Point mutations in a minibinder against a Saprospira CRISPR type III-associated protein

The target is a CRISPR type III-associated protein domain-containing protein from Saprospira, and the sequence used may represent a single domain.

Target sequence: MENIKYQIEFFSDWHIGSGLSIAGDADAAVLKDSKGQPYIPGKTLKGMFRDAAEQLEEFKEKDSPEHKAWQSFIEEVFGKRVNAGEHEGTAGQCFFSSATLSSNLQELFDQEPSLKEGLYRSISSTAISYETGVAKEHSLRKVEVCAPMVLEGEIEGEILAKHKDKLERCSKMIKQMGLSRHRGLGRVQFSFTK

Starting minibinder, 89 residues: DDDDDDDDDALRRLAKILARDPRRFRREARRLARREGGDDADDDPRFIAAILVKVLIYLDRHGLLARYLTPEVLRAAKKFGRELAREAR

The site combines a helical stretch of the target, from Asn104 to Leu119, with strand and loop residues including Glu9, Asp13, Ser102, Arg121 and Ala147 to Val150. The binder meets it mainly through helices 3 and 5. All structures and changes in binding described here are predictions, not measurements. Each variant mutates the best binder so far, called the template, and is compared with it.

1. Asp60→Asn, in helix 3, gives a large predicted loss. Asn keeps the hydrogen bond to target Ser102 and the packing against Leu105. Elsewhere, binder Leu65 gains contacts while Phe47, Lys54 and Ala85 lose theirs. The nearly unchanged shape suggests that the negative charge matters, although the local contacts do not show why.

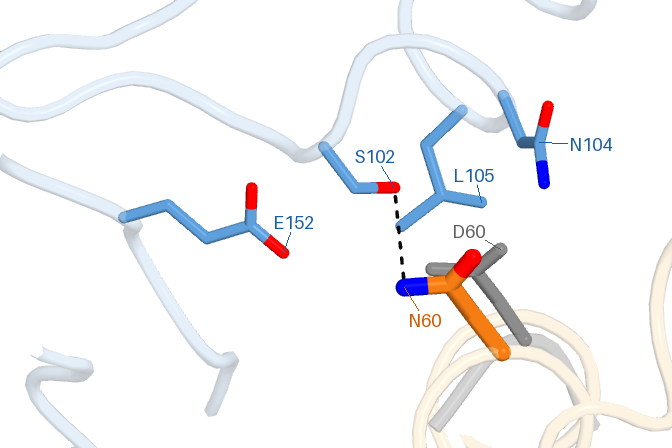
Asp60→Asn, with the old side chain in gray, the new one in orange, and target Ser102, Asn104, Leu105 and Glu152 in blue. The close-ups each come from a single predicted structure, whose polar contacts are dashed; the text follows the consensus of the predictions, so the two can differ.

2. Asp4→Glu, Ala50→Arg and Arg61→Lys together yield a better predicted binder. In helix 1, Glu4 rests against target Phe11, which Asp only grazes. In helix 3, Ala50 scarcely reaches the target, whereas Arg50 forms a salt bridge with its Asp13 and lies against its Arg121 despite their like charges. Lys61 preserves the salt bridge to target Glu9 and adds packing against Val150. No mutation can be credited alone, and all three enter the template.

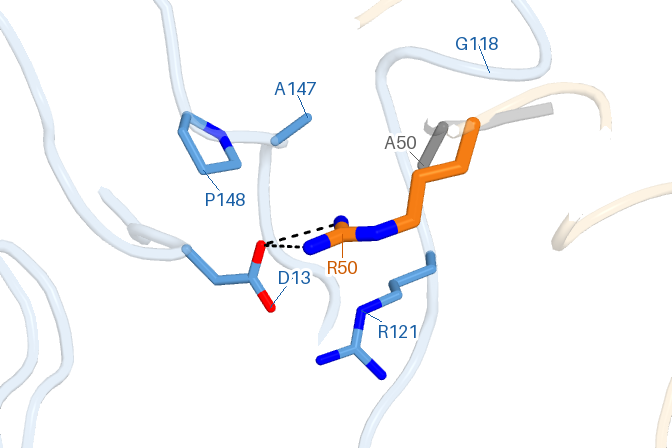
Ala50→Arg beside target Asp13, Gly118 and Arg121.

3. Ala49→Tyr, Arg50→Lys and Ile57→Val, all in helix 3, are predicted to be strongly deleterious. Tyr49 adds hydrogen bonds to the target backbone at Ser114 and Leu115, and Val57 still meets target Met149. Lys50, however, leaves target Asp13 and Arg121 for Gly118. That shift, the bulk of Tyr or the smaller Val could each contribute.

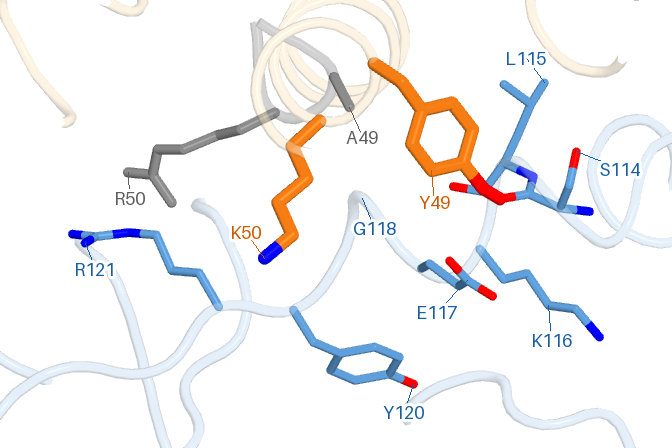
Arg50→Lys and Ala49→Tyr near target Ser114, Leu115, Gly118 and Arg121.

4. The variant carrying Glu4→Ile, Arg50→Ile and Leu56→Ala is predicted to bind more weakly. Ile4 loses target Phe11, Ile50 cannot pair with target Asp13, and Ala56 is too short to pack well against target Leu108. The salt bridge from binder Arg82 to target Glu112 also disappears, so the cause may be shared.

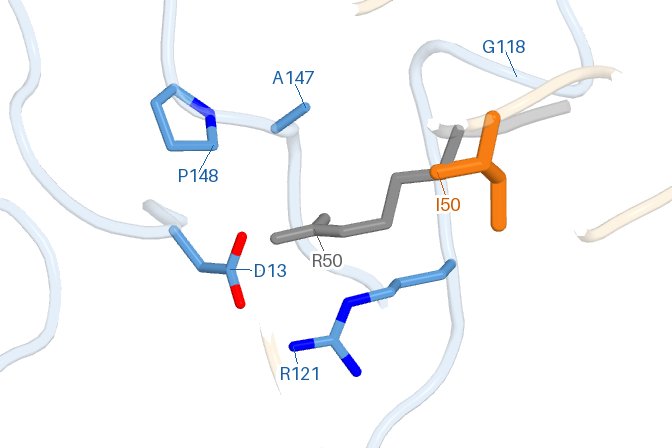
Arg50→Ile with target Asp13, Gly118 and Arg121.

5. Lys61→Glu is predicted to be neutral, and the template keeps Lys. The salt bridge to target Glu9 gives way to neighbouring like charges, while packing against Val150 persists and binder Leu56 gains target Leu115. Tolerance of a charge reversal suggests that this salt bridge contributes little.

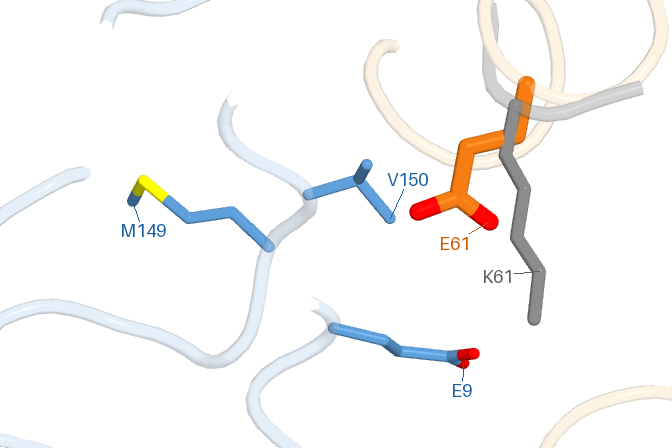
Lys61→Glu beside target Glu9, Met149 and Val150.

6. Combining Phe25→His, Arg50→Tyr and Lys78→Phe produces a much poorer predicted binder. Position 25, in helix 2, has no lasting target contact in either form. Tyr50 replaces the salt bridge to target Asp13 with a hydrogen bond, and position 78, in helix 5, moves from target Glu112 to Leu115. These contacts do not single out a cause, and His25 might instead disturb the binder's own fold.

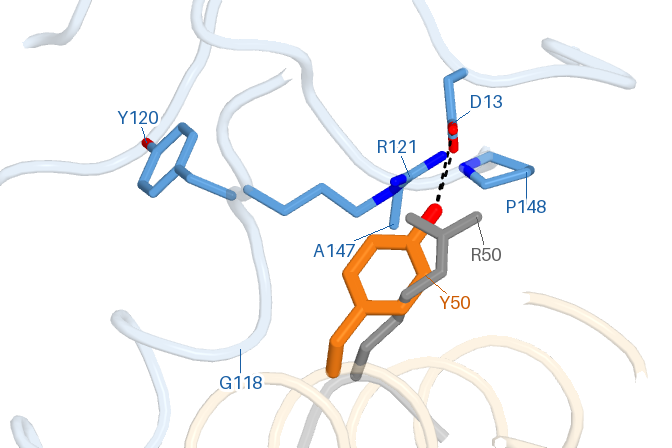
Arg50→Tyr among target Asp13, Arg121 and Ala147.

7. Leu56→His brings a large predicted loss. His still lies against target Leu108, so contact alone is insufficient. A polar ring is probably a poor substitute for an aliphatic side chain among the target's leucines.

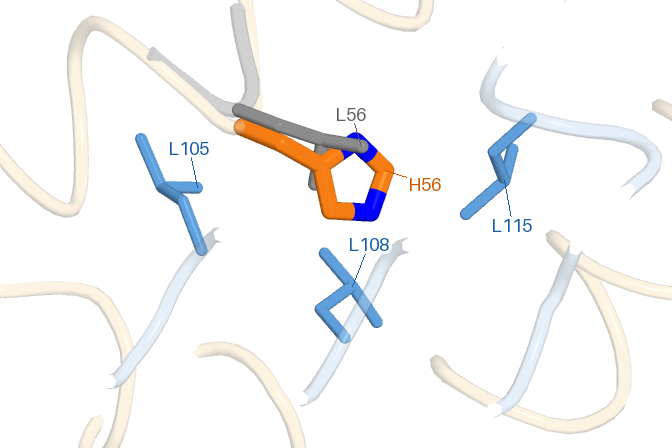
Leu56→His with target Leu105, Leu108 and Leu115.

8. Asp60→Gln is predicted to be strongly deleterious. The longer side chain still touches target Ser102 and Leu105, but its hydrogen bond moves from Ser102 to Glu152, and binder Arg82 loses its salt bridge. Both neutral amides fare badly here, which points to a preference for the Asp carboxylate.

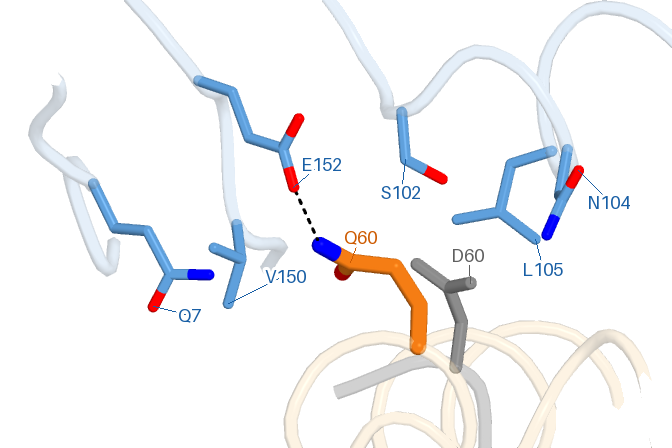
Asp60→Gln near target Ser102, Leu105 and Glu152.

9. Gly81→Pro, in helix 5, leaves predicted binding about the same and is not retained. Where Gly makes only glancing contact, Pro packs against target Ser114 and Glu117, and binder Leu65 and Leu74 also gain contacts. These additions may be offset by the cost of proline in a helix or by the accompanying loss of binder Arg82's salt bridge.

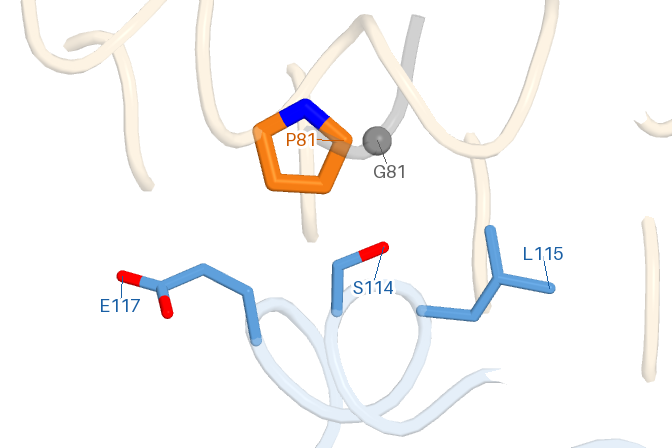
Gly81→Pro beside target Ser114, Leu115 and Glu117.

10. With Leu56→Glu, the variant is predicted to bind far more weakly. Glu maintains contact with target Leu108 but brings a carboxylate to a hydrophobic surface, where shedding its water is likely to be costly.

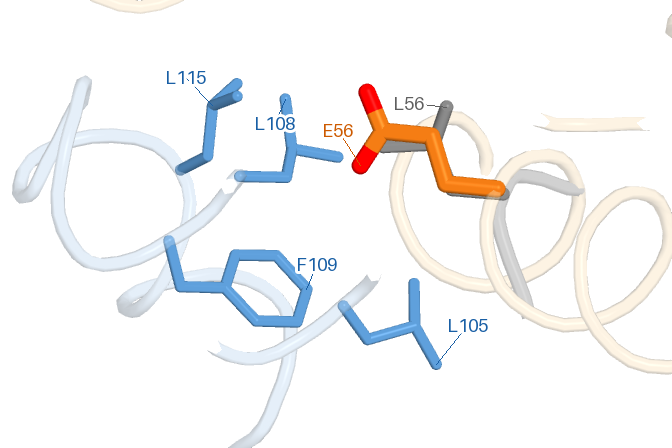
Leu56→Glu among target Leu105, Leu108, Phe109 and Leu115.

11. Leu56→Lys causes a large predicted loss. Lys keeps target Leu108, reaches Leu115 and forms a salt bridge with Glu112, while binder Arg82 loses its own bridge to that residue. Taken with His and Glu, this suggests that position 56 needs nonpolar character more than additional contacts.

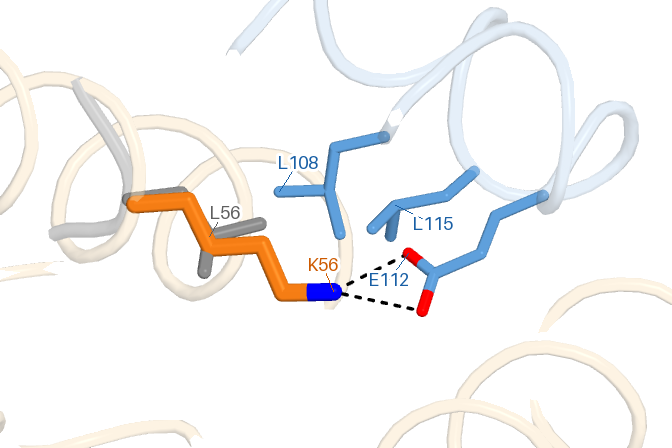
Leu56→Lys with target Leu108, Glu112 and Leu115.

12. Leu52→Asn, in helix 3, makes a poorer predicted binder. Both side chains only brush target Leu115, so the contacts leave the result unexplained. Asn is more polar and less favorable in helices, and may weaken the binder's local structure.

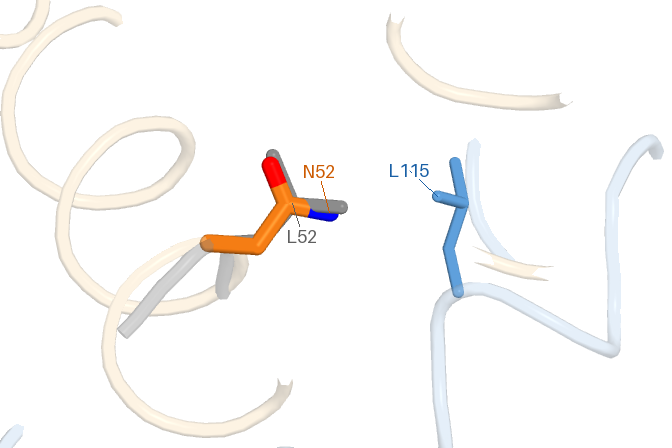
Leu52→Asn beside target Leu115.

13. Arg82→Tyr, in helix 5, is predicted to be neutral and is not adopted. Tyr gives up the salt bridge and packing with target Glu112 and only skims Ser114. Binder Leu65, Leu74 and Lys78 gain contacts, so the bridge appears either dispensable or readily compensated.

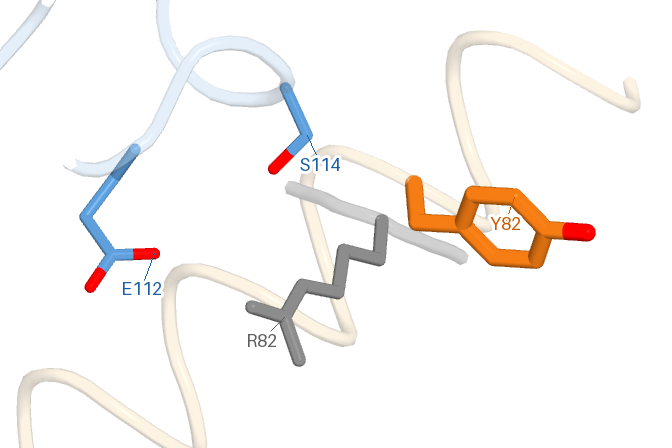
Arg82→Tyr near target Glu112 and Ser114.

14. Ala49→Met gives a predicted gain and joins the template. Ala hardly reaches target Gly118, whereas Met packs against both Gly118 and Leu115. Binder Leu52 also settles against target Leu115, and binder Lys78 forms a hydrogen bond with target Gln111. The flexible, nonpolar Met plausibly fills the space over the glycine and extends the hydrophobic interface.

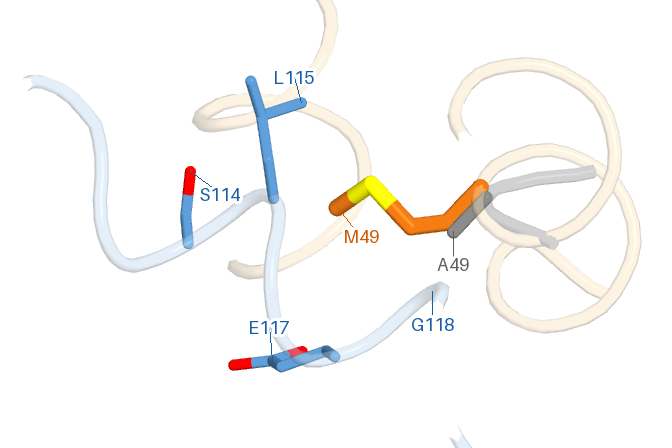
Ala49→Met with target Ser114, Leu115, Glu117 and Gly118.

15. Glu4→Asn has essentially no predicted effect, and Glu stays. In the current template Glu4 forms a salt bridge with target Arg187, while Asn merely grazes target Phe11. This helix 1 contact therefore seems to add little.

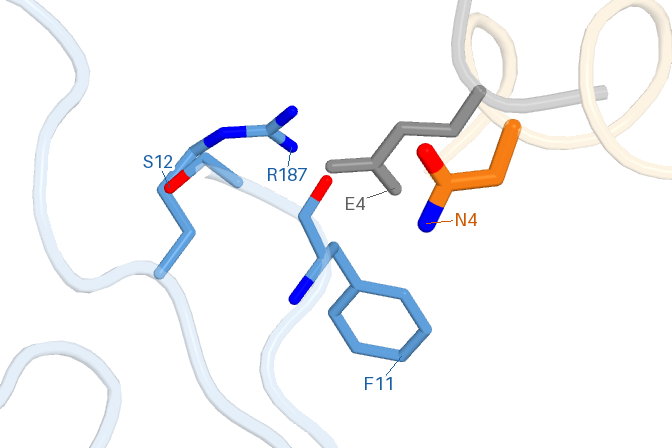
Glu4→Asn near target Phe11, Ser12 and Arg187.

16. Glu4→Pro, Arg50→Glu and Ala77→Gln are together predicted to be deleterious. Neither Pro4 nor Gln77, in helix 5, holds a target contact. Glu50 remains against target Arg121 but loses Asp13 and Ala147, and binder Met49 slips off target Gly118. An acid may be ill suited near target Asp13, although its effect is not isolated.

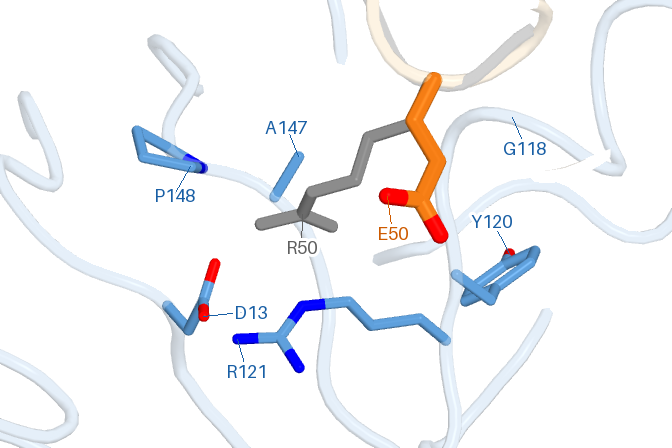
Arg50→Glu among target Asp13, Gly118, Arg121 and Ala147.

17. Lys78→Tyr yields a comparable predicted binder, leaving the template unchanged. Lys donates a hydrogen bond to target Gln111 and touches Glu112, whereas the ring spreads across Leu108, Gln111, Glu112 and Leu115. The broader packing may simply balance the lost hydrogen bond.

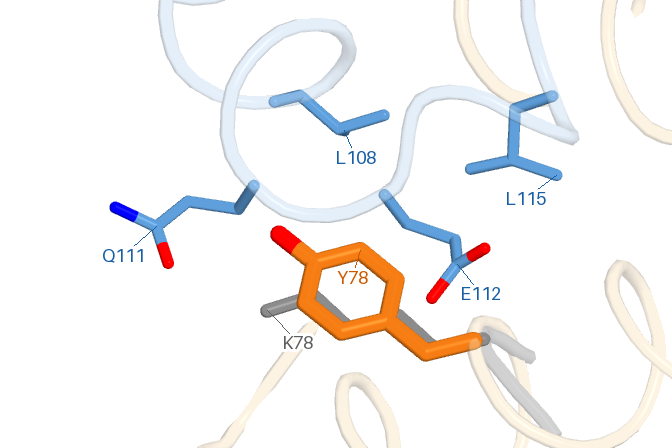
Lys78→Tyr with target Leu108, Gln111, Glu112 and Leu115.

18. Arg50→Tyr alone is predicted to be neutral, and Arg is kept. Tyr trades the salt bridge to target Asp13 for a hydrogen bond, retains packing against Arg121 and Ala147, and adds Pro148. A positive charge thus appears unnecessary here. The predicted loss in variant 6 more likely involves its other mutations or their combination, although that template lacks Met49.

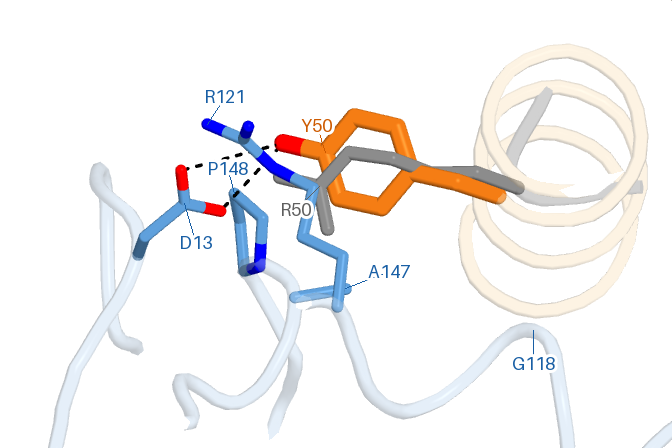
Arg50→Tyr beside target Asp13, Arg121, Ala147 and Pro148.

The best design is variant 14, which carries Asp4→Glu, Ala49→Met, Ala50→Arg and Arg61→Lys. It is a far better predicted binder than the starting design, and its interface is modelled with confidence.

Final sequence: DDDEDDDDDALRRLAKILARDPRRFRREARRLARREGGDDADDDPRFIMRILVKVLIYLDKHGLLARYLTPEVLRAAKKFGRELAREAR

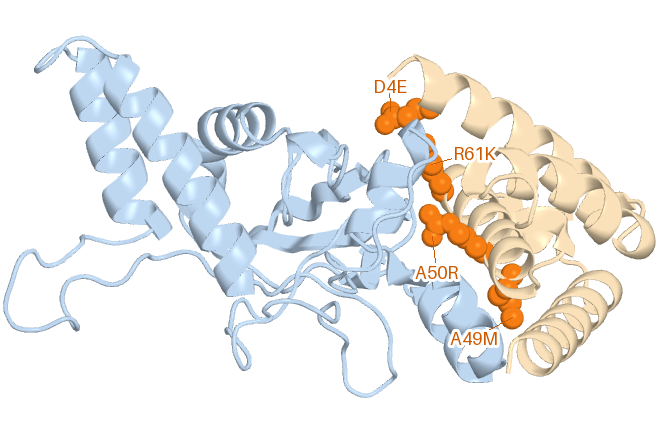
The final complex, with the target in pale blue, the binder in pale orange and side chains that differ from the start as orange spheres.

The predictions favor a binder whose helix 3 presents a nonpolar face to this target. Met49 and Leu52 meet target Leu115, Val53 covers target Phe109, Leu115, Gly118 and Leu119, Leu56 meets target Leu108, and Ile57 meets target Met149. Single mutations support Met49, Leu52 and especially Leu56, whereas the roles of Val53 and Ile57 are inferred from contacts. Flanking this face, the predictions favor Asp60 opposite target Ser102, and a large residue at position 50, Arg or Tyr, that bonds to target Asp13 while packing against Arg121.

Binder positions 4, 61, 78, 81 and 82 each tolerate the substitution tested alone, even when a salt bridge is lost. The changes to avoid are polar or charged residues at 56, Asn at 52 and neutral amides at 60. Lys, Ile and Glu at 50 all lose target Asp13 and are also suspect, although each is tested only alongside other mutations.